The target is a DUF1292 domain-containing protein from Paenibacillaceae. Its binding site combines an acidic helical surface, dotted with hydrophobic residues, with neighbouring strands and a lysine-bearing loop.

Target sequence: MSVSITEAAMRRDAEGNYVGRTVFTLEGHAAHYEITFFSKKGKEWDYSLSFAGESGNEEQILELDAKLEEDDELFDRLLDAALDAEESDS

The binder is a nanobody, with this starting sequence: EVQLVESGGGVVQPGGSLRLSCAASGFTFGRREMAWYRQAAGIERELIASIFPSDDTDYVDSVKGRFTISRDNSENTMYLQMNSLRAEDTGLYYCARRRGARINKWYWGQGTLVTVSS

Folding the sequences together gives this model.
């Protein structure tokens, strides 16, 4: 599955939590997708998947959501794009 | 290929200190939780210290105040400073790194042996 990342960001909120966002497209999908990420320490990650802007094919986003649940490499790629976009302090 | 290579183990007397190192390669350093585990004879491998992407750290109670986990991102190396060592700290110490953000699976080093005896 070919993924193209168009936006990515990660920030720390006032409590020090990670709050991240990756916008991407997939080959064969017309819609742009947004995945958002949340983590207290970078240990465990919650996410939410939605269309980025205009709604697209509902069957396709349901298929993508199911794939994200089982494809940890895809999940990691999207998360790591956001982590790479965090302002570096190293 | 992911590699984790521990060093710094040895034999020390109670009350002594050791510093373990874990040289890491094959992944972006600091992107995932890294940790030290130890395994004493007859016991399952136990987590003793973690360092997270946020640089926050966690320790089990039995090592709090005596052990310090740290890392140097420019050297791709994680450390464990062990002070006030006790006989119960004897074991094989493993460097570990989470394989993915939500997979509770780890890459492991081969371990470095720490023996605390008089």
């Amino acid at each position: 599955m070919s993924v193209s990342i168009t936006e990515a960001a990660m920030r720390r909120d006032a409590e020090g939590n990670y709050v991240g966002r990756t916008v991407f497209t997939l080959e064969g999908h017309a819609a742009h997708y947004e995945i958002t990420f949340f983590s207290k320490k970078g240990k465990e990650w919650d996410y939410s998947l939605s269309f980025a802007g205009e709604s697209g094919n509902e069957e396709q986003i349901l298929e993508l959501d199911a794939k994200l649940e089982e494809d940890d490499e895809l999940f990691d790629r999207l998360l790591d794009a956001a982590l790479d976009a965090e302002e570096s302090d190293s | 290929e992911v590699q984790l290579v521990e060093s710094g183990g040895g034999v020390v007397q109670p009350g002594g200190s050791l510093r373990l190192s874990c040289a890491a390669s094959g992944f972006t350093f600091g992107r995932r939780e890294m940790a030290w585990y130890r395994q004493a004879a007859g016991i399952e491998r136990e987590l003793i210290a973690s360092i997270f992407p946020s640089d926050d750290t966690d320790y089990v109670d039995s090592v709090k105040g005596r052990f310090t986990i740290s890392r140097d991102n420019s050297e791709n190396t994680m450390y464990l400073q062990m002070n006030s060592l006790r006989a119960e700290d004897t074991g094989l110490y493993y460097c570990a790194r989470r394989r993915g953000a939500r997979i509770n699976k780890w890459y492991w080093g081969q371990g470095t042996l720490v023996t605390v005896s008089s």

Residues are numbered sequentially along each chain, not by an antibody scheme. Every structure and effect on binding here comes from computation rather than experiment. Each mutant is compared with the baseline, the best design so far.

## Mutant 1: R98E and A101R

Together, R98E and A101R in CDR3 are predicted to leave binding about the same. A101 lies against target F75 and makes a backbone hydrogen bond to D76. R101 keeps the F75 contact and reaches target W45, Y47 and E69, while E98 settles against target K43. However, the binder shifts, and its R31 loses salt bridges to target D80 and D84. Gains and losses may cancel, and neither mutation is kept.

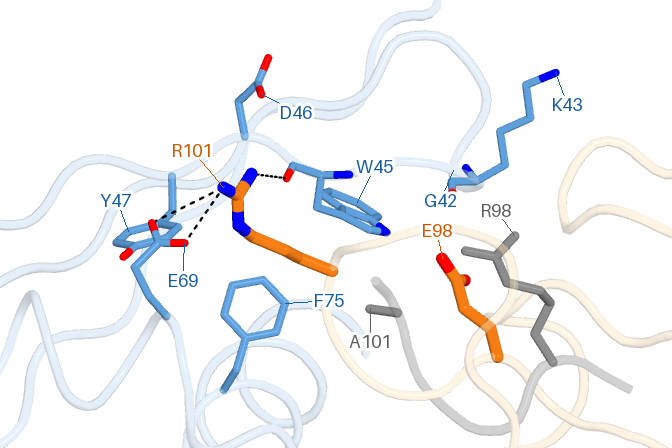
A101R and R98E, with old side chains gray, new ones orange, and target residues including K43, Y47, E69 and F75 blue. Each close-up shows one of several predicted models, with close polar atoms joined by dashes; the text goes by what most predictions agree on, which may be fewer bonds.

## Mutant 2: R31S and G100Y

Pairing R31S in CDR1 with G100Y in CDR3 is predicted to weaken binding greatly. Serine cannot replace R31's salt bridges to the target helix, and tyrosine adds bulk where G100 grazes target D76. No reliable pose emerges, and the two effects cannot be separated.

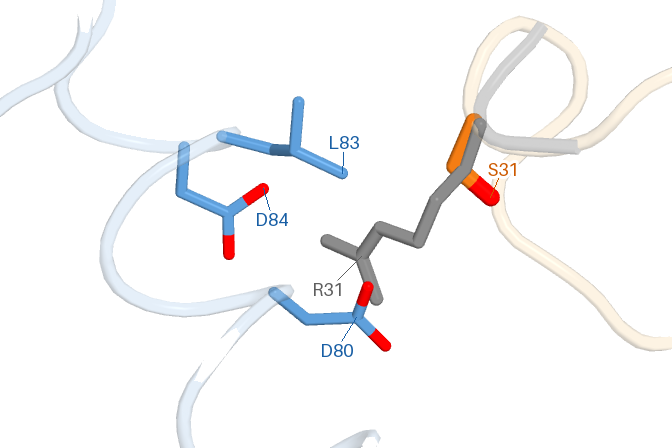
R31S laid onto the baseline pose, beside target D80, L83 and D84.

## Mutant 3: R31E and S54Q

Predicted binding weakens sharply with R31E and S54Q. Glutamate would face the like charges of target D80 and D84. In CDR2, glutamine may be too long for the spot where S54 nestles against target Y18 and K41. Without a dependable structure, both explanations are inferences.

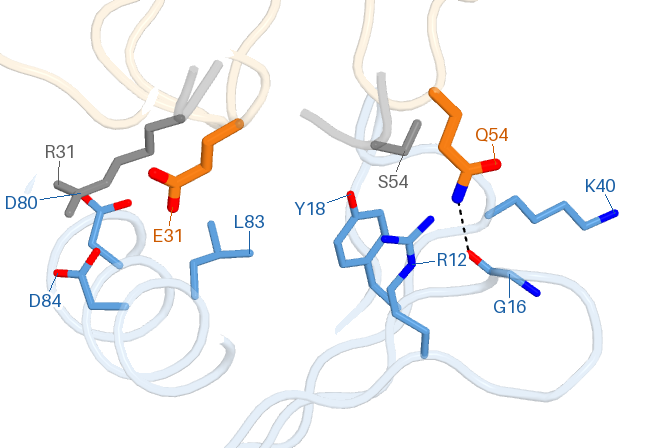
S54Q and R31E, with target residues including Y18, D80 and D84.

## Mutant 4: G100R

G100R is predicted to weaken binding severely, and the binder cannot be placed with confidence. Arginine looks like a natural partner for target D76, but charge may matter less here than glycine's small size or flexibility.

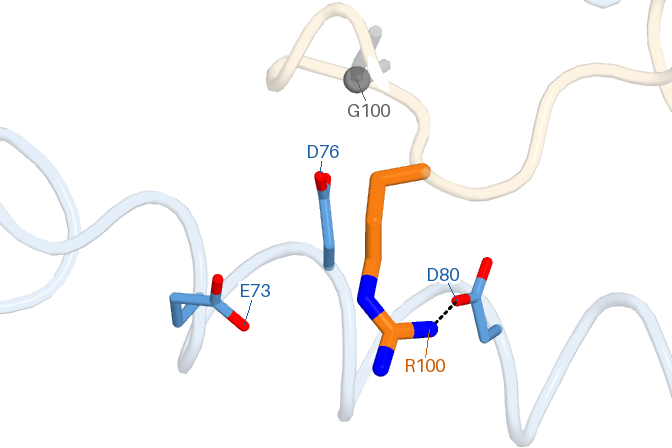
G100R near target E73, D76 and D80.

## Mutant 5: P53G and R98L

Much weaker binding is predicted for P53G with R98L. P53 rests on target G42, and its backbone hydrogen-bonds to Y18, so glycine might loosen a useful CDR2 shape. R98 only brushes target K43. With no trustworthy pose, either mutation could be responsible.

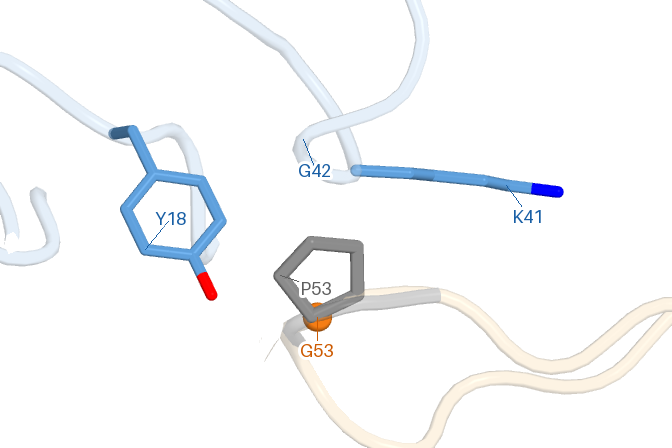
P53G laid onto the baseline pose, beside target Y18, K41 and G42.

## Mutant 6: G100N

G100N greatly weakens predicted binding and gives no clear pose. Asparagine is neutral and smaller than arginine, which suggests that even a modest side chain fits poorly beside target D76.

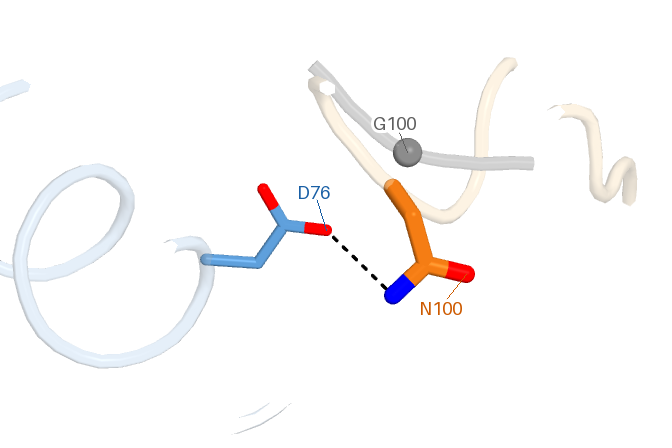
G100N beside target D76.

## Mutant 7: R98L

R98L alone is predicted to weaken binding drastically, so mutant 5 cannot be blamed on P53G. No reliable pose results, and R98's faint contact with target K43 does not explain the loss. Since glutamate is tolerated alongside A101R, the CDR3 loop may prefer a polar residue here.

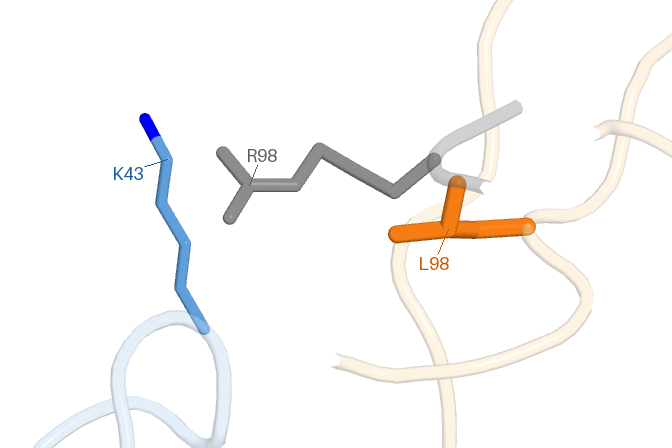
R98L beside target K43.

## Mutant 8: G100K

With G100K, predicted binding is far weaker and the pose is uncertain. Lysine, arginine and asparagine all fare poorly, so CDR3 probably depends on glycine to bend or to approach the target helix closely.

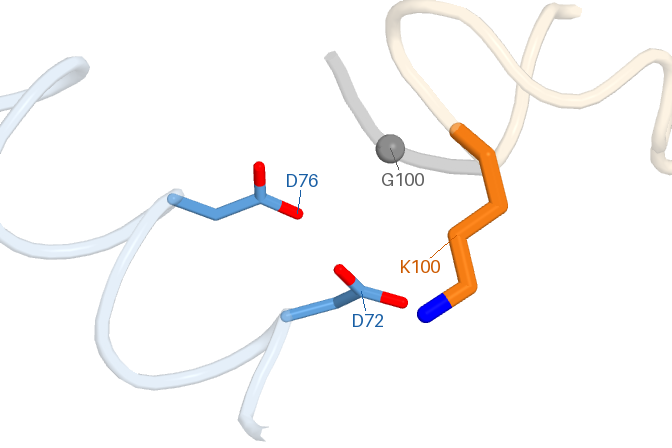
G100K laid onto the baseline pose, near target D72 and D76.

## Mutant 9: I103Y

I103Y in CDR3 is predicted to weaken binding. Isoleucine sits against target D72, whereas tyrosine meets target E44 in a shifted pose. Binder R31 trades its salt bridges with target D80 and D84 for one with E86. The ring may be too bulky for the original arrangement.

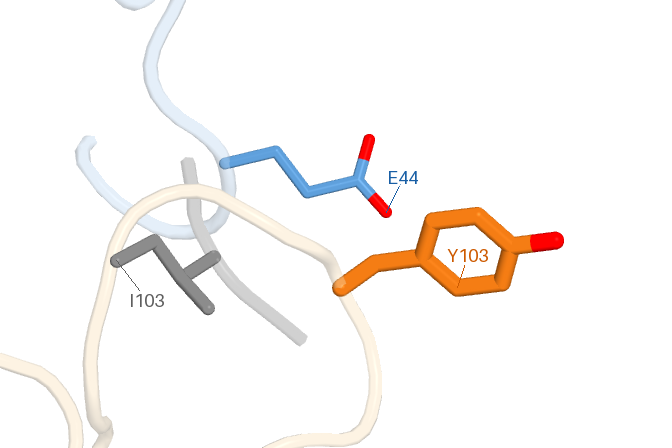
I103Y beside target E44, with the old binder laid onto the new pose.

## Mutant 10: D58E

D58E in CDR2 is predicted to strengthen binding. Aspartate forms a salt bridge with target K41, while glutamate pairs with both K41 and K43. One extra methylene apparently gives the same charge a better reach into this basic loop. This mutant becomes the baseline.

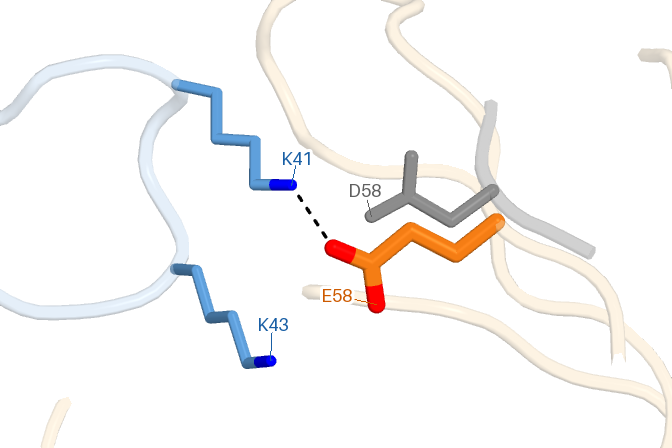
D58E with target K41 and K43.

## Mutant 11: F52Q

F52Q in CDR2 weakens predicted binding substantially. Phenylalanine lies against target K41 and K43, but glutamine touches only K43, and CDR1 loses salt bridges to target D76 and D80. A flat hydrophobic ring probably suits lysine's long carbon chain better than an amide does.

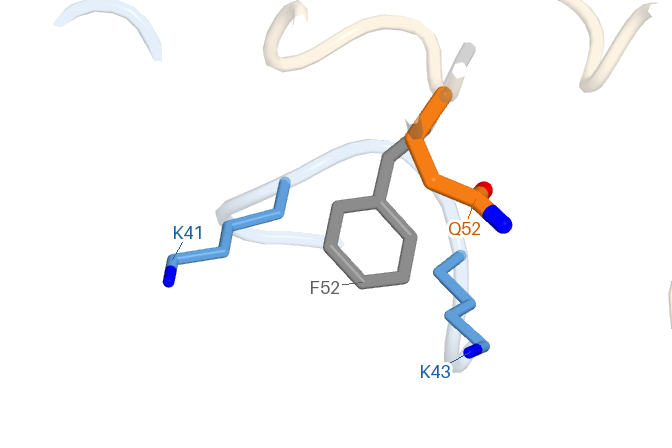
F52Q with target K41 and K43.

## Mutant 12: R31Y

Stronger binding is predicted for R31Y. Tyrosine gives up arginine's salt bridges to target D80 and D84, instead contacting M10, R12 and Y18 on the strands and hydrogen-bonding to the M10 backbone. Binder R32 picks up target L83 and D84, though it releases D76. The benefit plausibly comes from CDR1 engaging both strands and helix. Y31 joins E58 in the baseline.

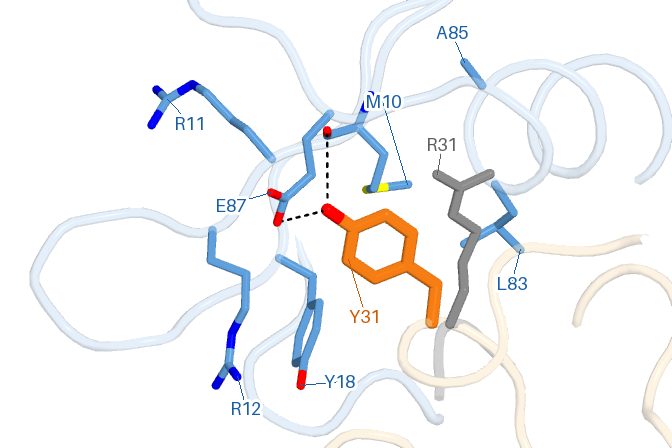
R31Y near target M10, R12 and Y18, with the old binder laid onto the new pose.

## Mutant 13: Y31D and I103W

Combining Y31D and I103W is predicted to weaken binding greatly. D31 loses the strand contacts and sits near target D80, D84 and E87, where repulsion is likely. In this baseline, I103 contacts target D72 and E73 and makes a backbone hydrogen bond to D76, whereas tryptophan merely skims D72. Both mutations may contribute.

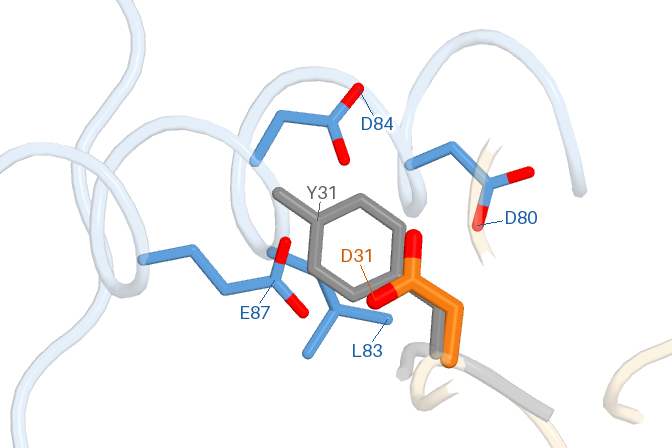
Y31D near target D80, L83, D84 and E87, with the old binder laid onto the new pose.

## Mutant 14: R99E and I103L

Together, R99E and I103L in CDR3 are predicted to strengthen binding. Leucine keeps isoleucine's contacts with target D72, E73 and D76. R99 hardly engages the target, and E99 puts a negative charge near target D80, normally a liability. The contacts do not explain the gain, and neither mutation can be credited alone. Both enter the baseline.

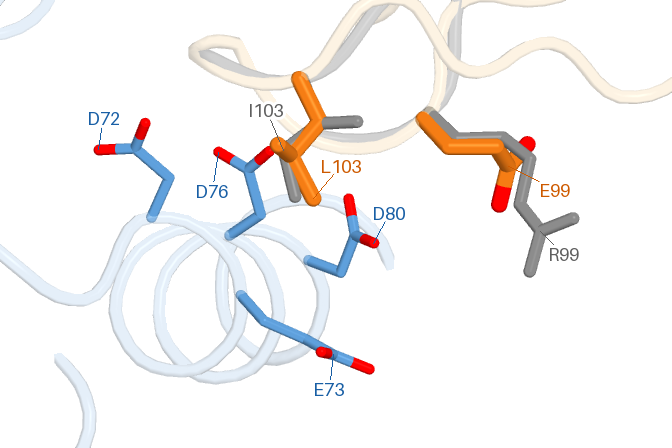
I103L and R99E with target D72, E73, D76 and D80.

## Mutant 15: P53K and R102F

P53K with R102F weakens predicted binding sharply, leaving no credible pose. In CDR3, R102 forms a salt bridge with target D72, hydrogen-bonds to the L68 backbone and lies against F75. Phenylalanine cannot supply those polar side-chain bonds, while lysine replaces a rigid proline beside target Y18. Either change could be costly.

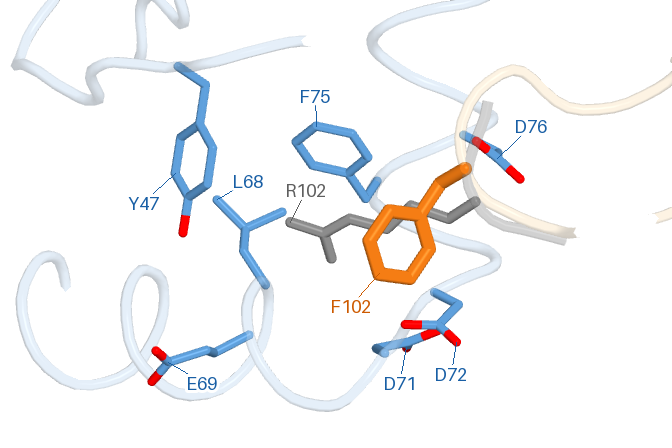
R102F with target residues including L68, D72, F75 and D76.

## Mutant 16: L103P

L103P is predicted to weaken binding severely. Proline still touches target D72 but loses the E73 contact and the backbone hydrogen bond to D76, probably because it has no amide hydrogen to donate. A new salt bridge between binder K105 and target E73 does not appear to compensate.

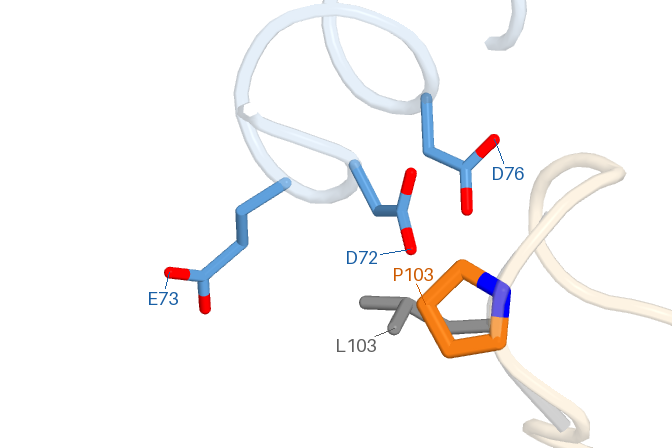
L103P with target D72, E73 and D76.

## Mutant 17: R102G

Predicted binding weakens with R102G. The backbone hydrogen bond to target D76 survives, but the contacts with L68, D72 and F75 disappear. This suggests that the arginine side chain adds a grip of its own.

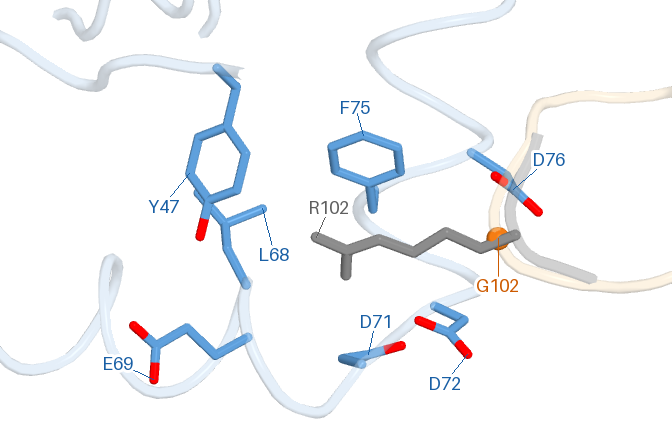
R102G with target residues including L68, D72, F75 and D76.

## The overall best design

Mutant 14 ranks highest. It carries R31Y, D58E, R99E and I103L, and is predicted to bind far more strongly than the starting design, with a confidently modelled interface.

Final sequence: EVQLVESGGGVVQPGGSLRLSCAASGFTFGYREMAWYRQAAGIERELIASIFPSDDTEYVDSVKGRFTISRDNSENTMYLQMNSLRAEDTGLYYCARREGARLNKWYWGQGTLVTVSS

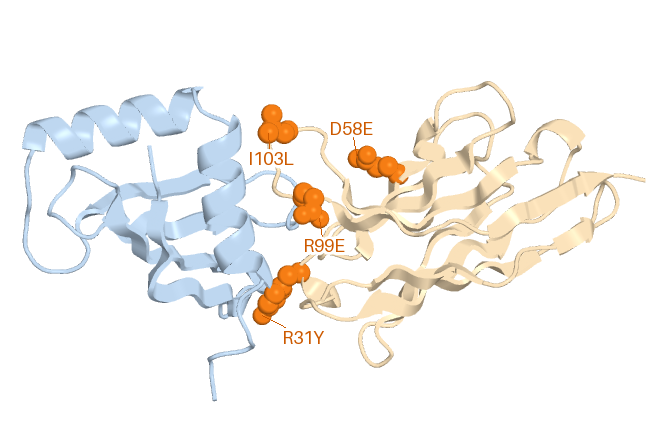
The final complex, with the target pale blue, the binder pale orange and side chains that differ from the start as orange spheres.

The predictions favor a binder matched to each part of the site. In CDR1, aromatic Y31 covers target M10 and Y18, while positive R32 pairs with target D80 and D84. In CDR2, the target's lysine loop suits a ring at 52 and a long acidic side chain at 58, with binder P53, S54 and D56 adding contacts. Along the helical surface, the favored CDR3 has glycine at 100, arginine at 102 and an aliphatic residue at 103, with the backbone of 101 to 103 hydrogen-bonding to target D76.

The same predictions argue against side chains at binder position 100, leucine at 98, glutamine at 52, and proline or bulky rings at 103. Acidic residues at 31 also look unfavorable, although they appear only in double mutants.